# Stepwise changes to a nanobody against a glutaredoxin-like protein

The target was a glutaredoxin-like protein from Kickxellomycotina: MSQKKLLLTIFTHAECQLCRNAKAKLAIVQEKVPFDIQEVDIKSPENKKWFDEYRYDVPVVHANEKFLLWHQVDIESTIKKLQDILKS

The starting nanobody, numbered sequentially along its chain, was: EVQLVESGGGLVQPGGSLRLSCAASGRGFSRYDAAWYRQAPGKGRELVAGIDDDGVTYYADSVKGRFTISRDNAKNTLYLQMNSLRPEDTAVYYCAAVLVYSPDNDDDENGGKKYWGQGTLVTVSS

The predicted pose of the binder on its target:
């Protein structure tokens, strides 16, 4: 039976130090919970809706296209939330 | 969905304290991440402090050690305690909330939507 898959999307822009910190924390989380990750640059022209939505909030992370967290990644809390999603 | 209303702003001297409140109406505020932002005249809106649905907090460097964010889920209220206020803290302060995804949310169409209050003015001046 296929396992439930996790795709995380991190919304960032190039000048965002908090986003770099969040990506480093997600790499640690990934050692404990399997997921794929993709990055969306909110300053790219094709992503204007995400710029309008999240320009004050990055980093923002979605799990399977639903809001999971913003501002920072707390490793323990994030592991728990992702495990709950996989178990469901 | 949730509606947010801030209160507690006012005029205060440098070194003073204020406590802001953000009253949330609607269901399930405990499932929301919440944060305080501020916008000074002529400047962009910036994050001040955040608290997630598990109670984990984050602070902008400019307010660490002076401000404390907290929430009381039984009262559907978010707080910001502001101590040692400085003139550069002068701004309109806004609360914001976003529903956090969990397996129990089903297909809640409000998931991921950010809600804002109307703001409360804090002026720090002698």
């Amino acid at each position: 039976m296929s396992q439930k898959k996790l795709l995380l999307t991190i919304f960032t822009h190039a000048e965002c130090q908090l986003c770099r910190n969040a990506k480093a924390k997600l790499a640690i989380v990934q050692e404990k919970v399997p997921f794929d990750i993709q990055e969306v640059d909110i300053k790219s022209p094709e992503n204007k809706k995400w710029f309008d939505e999240y320009r004050y909030d990055v980093p923002v992370v979605h799990a399977n296209e639903k809001f999971l967290l913003w501002h920072q990644v707390d490793i323990e809390s994030t592991i728990k939330k992702l495990q709950d999603i996989l178990k469901s | 969905e949730v509606q947010l209303v801030e209160s507690g702003g006012g005029l205060v001297q440098p070194g003073g304290s204020l406590r802001l409140s953000c009253a949330a109406s609607g269901r399930g505020f405990s499932r929301y991440d919440a944060a305080w932002y501020r916008q000074a005249p002529g400047k962009g809106r910036e994050l001040v402090a955040g608290i997630d649905d598990d109670g984990v907090t984050y602070y902008a460097d400019s307010v660490k050690g002076r401000f404390t964010i907290s929430r009381d889920n039984a009262k559907n209220t978010l707080y910001l305690q502001m101590n040692s206020l400085r003139p550069e803290d002068t701004a309109v302060y806004y609360c914001a909330a976003v529903l956090v995804y969990s397996p129990d949310n089903d297909d809640d169409e409000n998931g991921g939507k950010k809600y804002w209050g109307q703001g409360t003015l804090v002026t720090v001046s002698s």

All structures and outcomes described here were predicted by computation, and none was measured in an experiment.

Step 1. The change A96->I was made in the binder's CDR3, where alanine only grazed target W70. Predicted binding was improved, and the change was kept. Isoleucine packed against W70, while binder Y37 gained packing with target H71 and binder Y58 gained hydrogen bonds to target W70 and H71. Binder D33, A35 and D52 lost contacts. The larger nonpolar side chain may have suited the tryptophan ring, though the surrounding shifts left the cause uncertain.

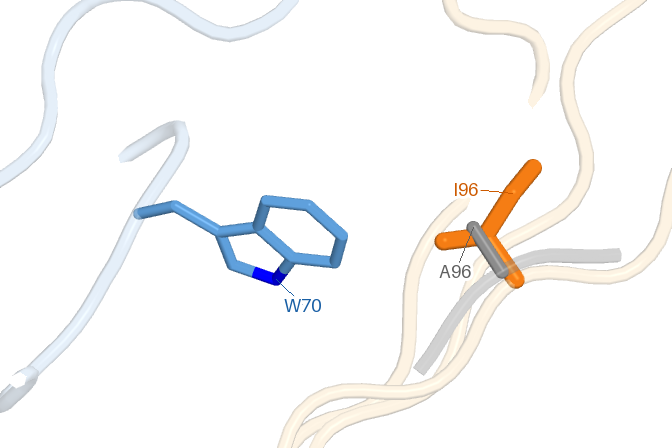
A96->I beside target W70, with the old side chain in gray, the new one in orange and target residues in blue. Only one of the repeated predictions is pictured each time, with dashes for its possible hydrogen bonds; the text counts only contacts that most of the models share.

Step 2. Two binder changes came together, D54->T in CDR2 and D106->E in CDR3. D54 had hydrogen-bonded to target S77, and D106 had formed a salt bridge with target K66. The pair scored above the best design so far and was carried forward. T54 only brushed target S77 and K81, E106 made a backbone hydrogen bond to K66, and binder V100 gained packing against target L68. These contacts did not clearly explain the gain, and neither change could be credited alone.

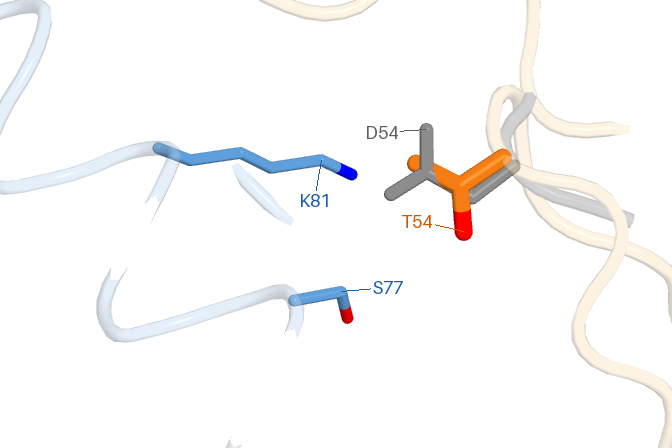
D54->T with target S77 and K81.

Step 3. P103->S replaced a CDR3 proline that rested against target D84, I85 and S88, at the end of a helix. The change was predicted to impair binding, so proline stayed. Serine hydrogen-bonded to D84 and packed against it, but no longer lay against I85 or S88. The new polar bonds probably failed to make up for the proline ring's broader packing or its restraint on the loop.

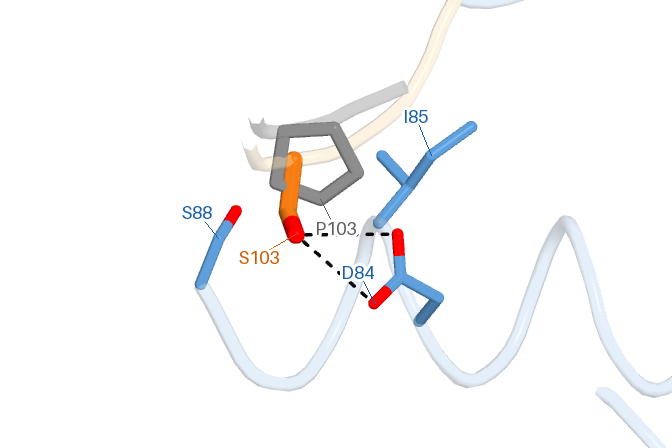
P103->S with target D84, I85 and S88.

Step 4. V100->P altered a CDR3 valine that lay against F67 and L68 in a target strand. It was predicted to be helpful and was retained. Proline packed against F67 alone, so added contact was not the explanation. Because proline restricts the backbone, it may have steadied neighboring binder Y101 for its backbone pairing with target F67.

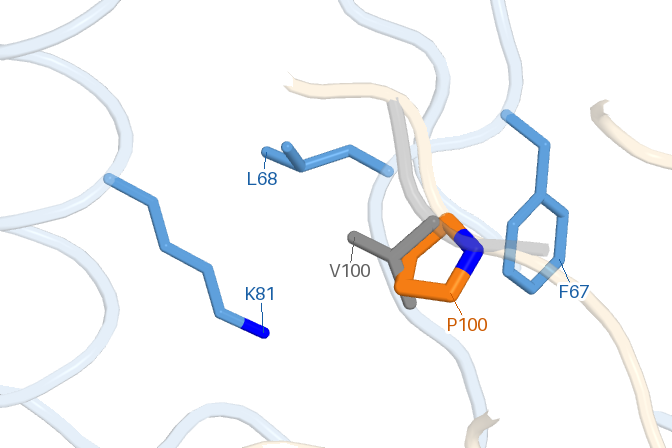
V100->P with target F67, L68 and K81.

Step 5. In CDR2, Y58->W replaced a tyrosine that hydrogen-bonded to target H71 and packed against both H71 and Q72. Predicted binding was essentially unchanged, and tyrosine remained. Tryptophan made the same contacts, and binder A35 gained packing with target W70. Either large aromatic side chain, each able to donate a hydrogen bond, seemed to suit this target loop.

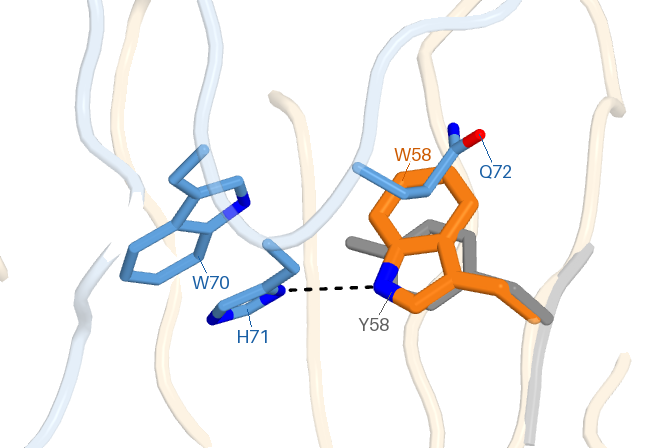
Y58->W with target W70, H71 and Q72.

Step 6. E106->V exchanged a CDR3 glutamate that, in the best design so far, formed a salt bridge with target K66. The change was predicted to be harmless but was not adopted. Valine had no lasting contact with the target. The salt bridge was probably worth little, as is common for charge pairs exposed to water.

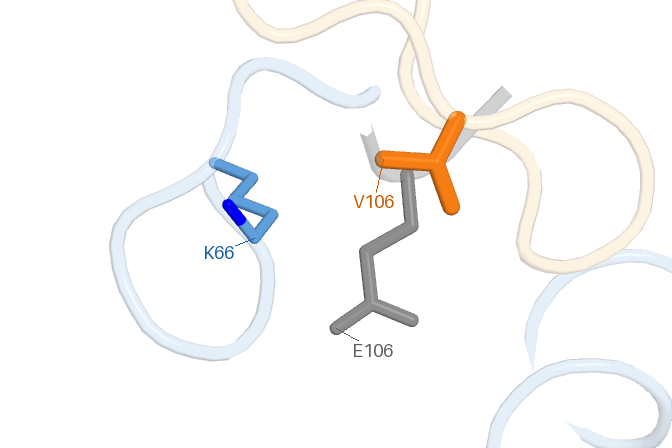
E106->V with target K66.

Step 7. D33->S in CDR1 was combined with I96->A in CDR3. D33 had lightly touched the target strand from F67 to W70, and I96 had packed against W70. The variant scored about level with the best design so far and was set aside. S33 now packed against W70, while A96 hardly reached it. Binder Y37 and Y58 lost contacts with target H71, and new ones formed with target L18, D57 and Q72. Gains may have offset losses, or the bulk at binder position 96 may have mattered little here.

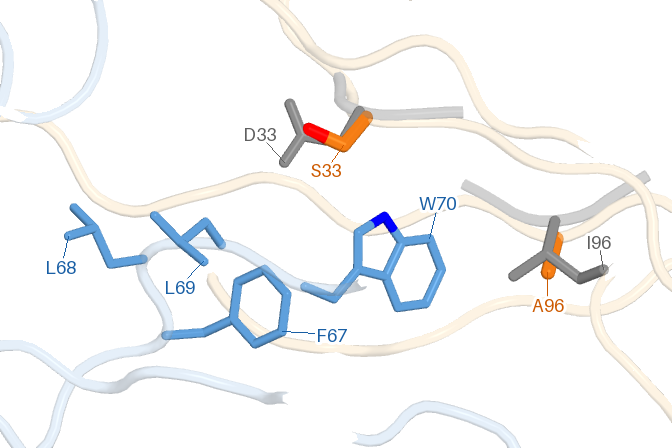
D33->S and I96->A with target F67, L68, L69 and W70.

Step 8. D52->E in CDR2 was paired with G111->V in CDR3. D52 had just reached target S77 and K81, and G111 had no stable target contact. Together they were predicted to improve binding, and both were kept. E52 hydrogen-bonded to target Q72 and S77 and formed a salt bridge with K81. V111 merely grazed target F67, and binder E106 regained its backbone hydrogen bond to target K66. Glutamate's longer reach was a plausible contributor, but neither change was tried alone.

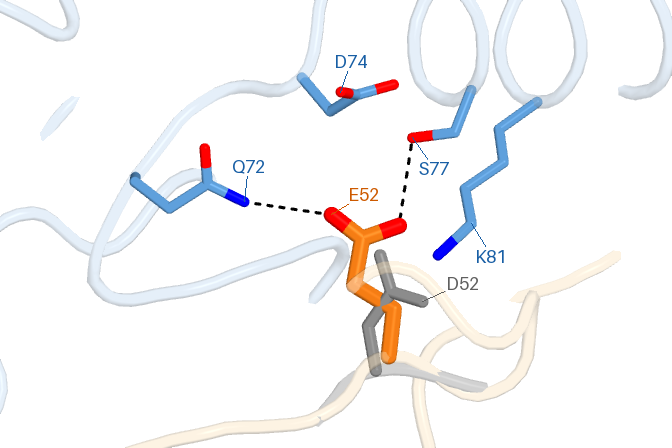
D52->E with target Q72, D74, S77 and K81.

Step 9. L99->M swapped a CDR3 leucine that had only glancing contact with target F67. Predicted binding stayed about the same, and leucine was retained. Methionine touched F67 just as lightly, suggesting that this side chain contributed little to the interface.

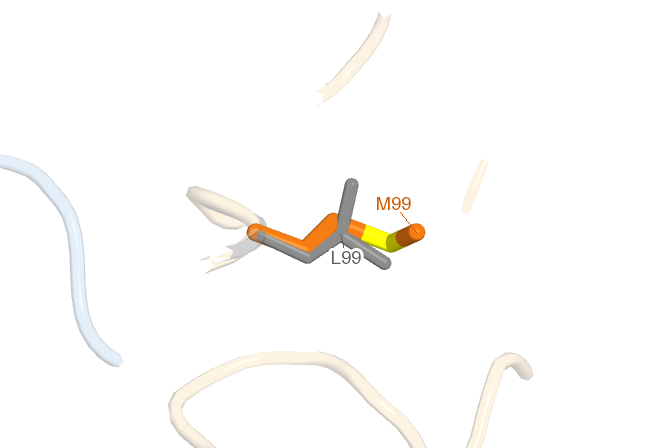
L99->M, with no target residue near enough to be drawn.

Step 10. Y101->R replaced a CDR3 tyrosine that packed against target K66 and I85 and shared a backbone-to-backbone hydrogen bond with target F67. The change was predicted to be neutral and was not kept. Arginine preserved those contacts, added packing with target A63 and L68, and hydrogen-bonded to the A63 backbone. Binder P103, however, lost its packing with target I85. The backbone pairing, which either residue could supply, may have mattered more than the side chain.

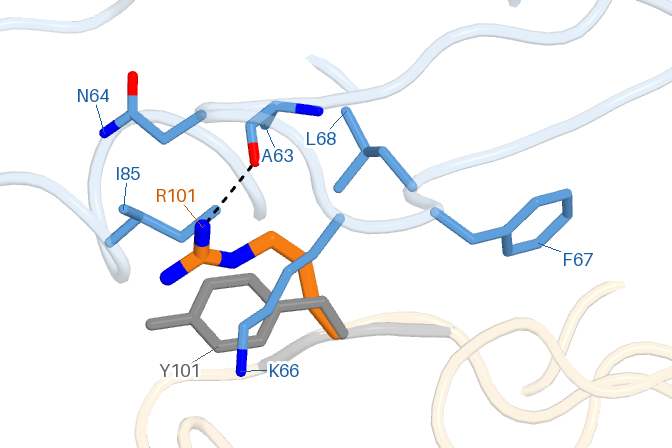
Y101->R with target A63, N64, K66, F67, L68 and I85.

Step 11. I96->V and V111->F were made together in CDR3, where I96 lay against target W70 and V111 skimmed target F67. The pair scored roughly even with the best design so far, and neither was carried forward. V96 still packed against W70, F111 settled against target K66, and binder E106 lost its backbone hydrogen bond to K66. One contact with that lysine may simply have substituted for another.

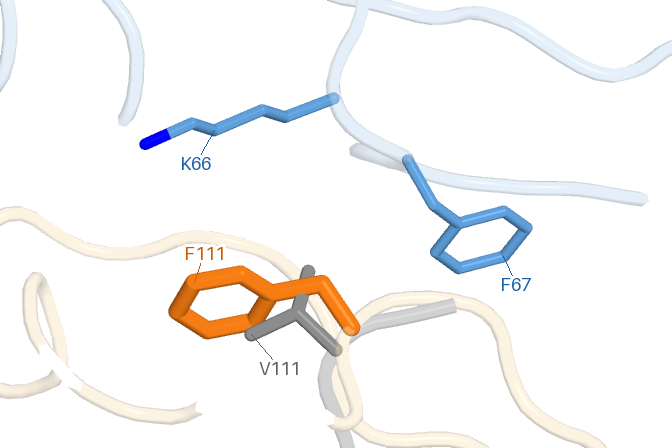
V111->F with target K66 and F67.

Step 12. V98->I lengthened a CDR3 side chain that sat against target F67 and W70. Predicted binding was about the same, so valine stayed. Isoleucine met the same two aromatic rings, which apparently left room for an extra carbon without rewarding it.

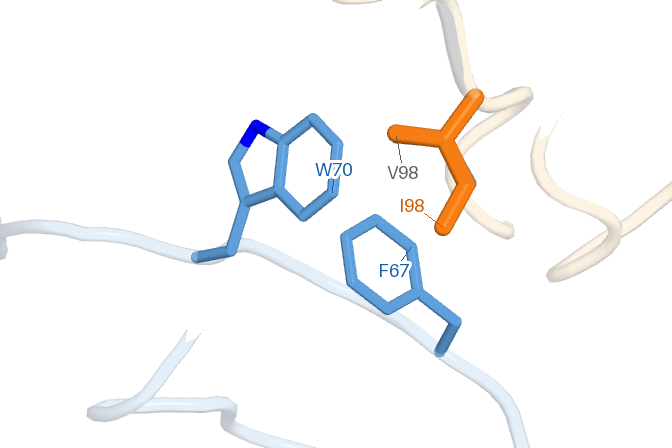
V98->I with target F67 and W70.

Step 13. E106->D restored the starting residue at a CDR3 position that made a backbone hydrogen bond to target K66. This was predicted to be harmless, though glutamate was retained. D106 had no persistent target contact, but binder D108 formed a salt bridge with K66. The acidic loop seemed able to meet that lysine in more than one way.

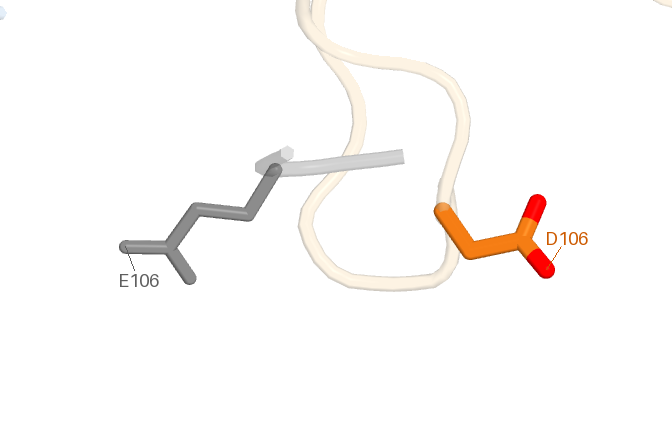
E106->D, with the old binder overlaid on the new pose and no target residue near enough to be drawn.

Step 14. Y101->F removed the hydroxyl from the binder tyrosine that lay against target K66 and I85 and paired with the backbone of target F67. The variant scored on a par with the best design so far and was not adopted. Phenylalanine reproduced all of these contacts, so the hydroxyl appeared dispensable.

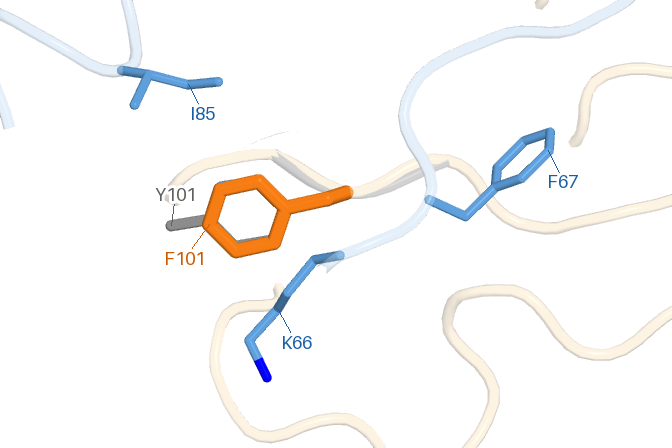
Y101->F with target K66, F67 and I85.

Step 15. V98->T placed a hydroxyl on the binder side chain resting against target F67 and W70. Predicted binding was effectively unchanged, and valine remained. Threonine packed against both rings. Valine, isoleucine and threonine all branch close to the backbone, and that shared shape may have been enough here.

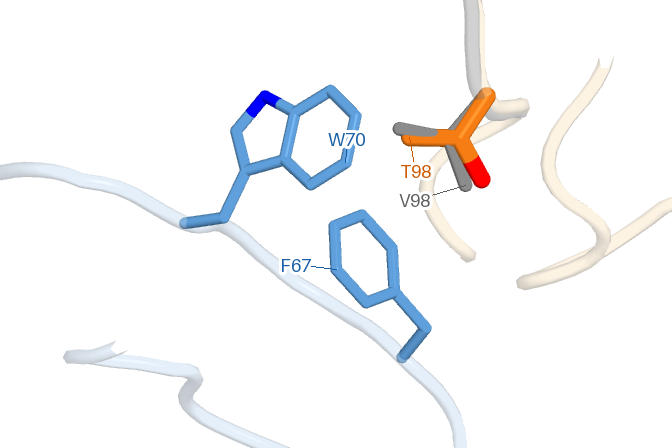
V98->T with target F67 and W70.

Step 16. Y58->H in CDR2 came with I96->F in CDR3. Y58 had hydrogen-bonded to target H71 and packed against H71 and Q72, while I96 had rested on target W70. Predicted binding was greatly reduced, and both changes were discarded. H58 kept the packing but lost the hydrogen bond, and F96 still lay against W70. Binder framework residue Y37 lost its packing with target Y56 and H71, along with its hydrogen bond to H71. The rigid phenylalanine may have crowded the interface, or histidine may have been too short to replace tyrosine, but the two effects could not be separated.

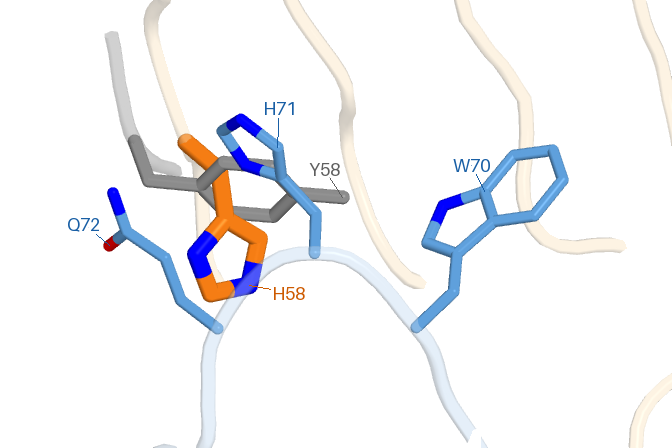
Y58->H with target W70, H71 and Q72.

Step 17. A34->V enlarged a CDR1 alanine that had no consistent target contact. The change was predicted to be neutral and was left out. Valine did not engage the target either, which probably explained the lack of effect.

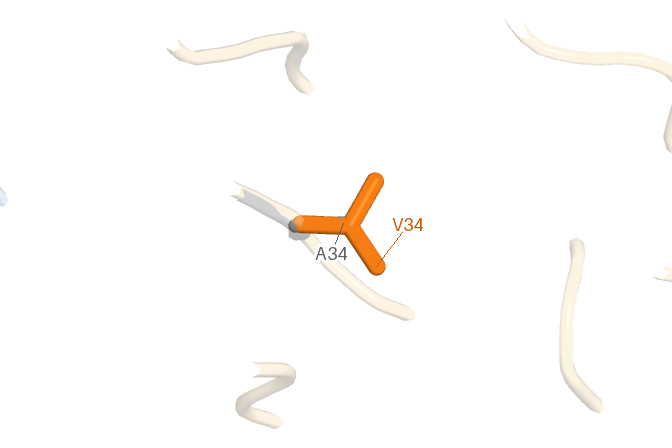
A34->V, with no target residue near enough to be drawn.

Step 18. The binder changes T54->G and I96->A were combined. T54 had lightly touched target S77 and K81, and I96 had packed against target W70. The result scored about the same as the best design so far and was not kept. G54 made no lasting target contact, A96 only grazed W70, and binder D53 lost its salt bridge with target K81. As in step 7, alanine was tolerated at position 96, so the earlier advantage of isoleucine may have depended on the surrounding sequence.

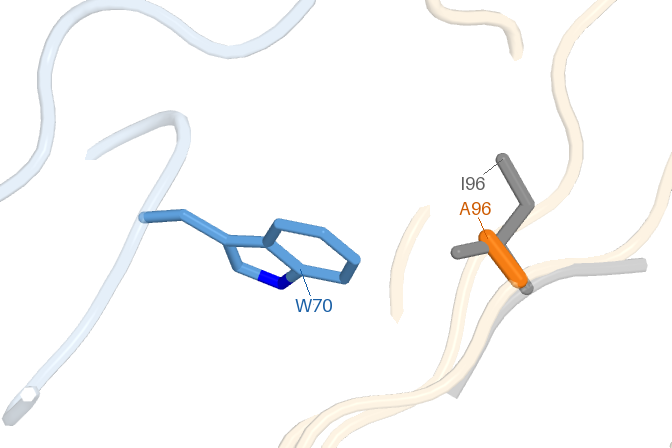
I96->A with target W70.

Step 19. D53->W replaced a CDR2 aspartate that formed a salt bridge with target K81. Predicted binding was largely unchanged, and aspartate stayed. Tryptophan only brushed K81, binder E52 lost its hydrogen bond to target Q72, and binder P100 gained packing with target L68. The D53 salt bridge seemed expendable, perhaps because E52 still paired with the same lysine.

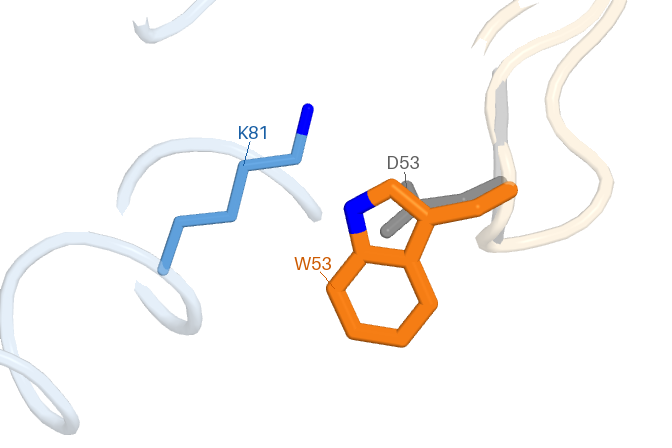
D53->W with target K81.

The best design overall came from step 8 and carried D52->E, D54->T, A96->I, V100->P, D106->E and G111->V. Its predicted binding was greatly improved over the start, and its interface was modelled with confidence.

Its sequence was: EVQLVESGGGLVQPGGSLRLSCAASGRGFSRYDAAWYRQAPGKGRELVAGIEDTGVTYYADSVKGRFTISRDNAKNTLYLQMNSLRPEDTAVYYCIAVLPYSPDNEDDENVGKKYWGQGTLVTVSS

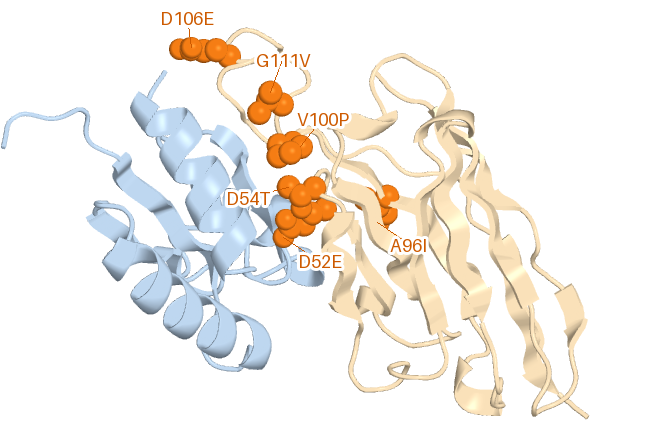
The whole final complex, with the target in pale blue, the binder in pale orange and the side chains that differ from the start as orange spheres.

Against this target, the predictions favored covering the aromatic strand residues F67 and W70 with compact side chains at binder positions 96, 98 and 100. Isoleucine at 96 and proline at 100 each helped as single changes, although smaller residues at 96 were later tolerated in paired changes. Position 98 accepted valine, isoleucine or threonine. Binder position 101 paired with the backbone of target F67 whether it held tyrosine, phenylalanine or arginine, while proline at 103 was favored over serine against the end of the target helix.

Around that core, the preferred design placed a large, hydrogen-bonding aromatic residue at binder position 58 against target H71 and Q72, and a glutamate at 52 within reach of target Q72, S77 and K81. Binder Y37 engaged target Y56, D57 and H71, and binder K114 engaged target E53, D57 and W70, though neither was varied. Binder positions 34, 53, 99 and 106 tolerated the substitutions tried, even when a salt bridge was lost. The predictions argued against trading the packing of binder P103 for serine's hydrogen bonds, and most strongly against combining histidine at 58 with phenylalanine at 96.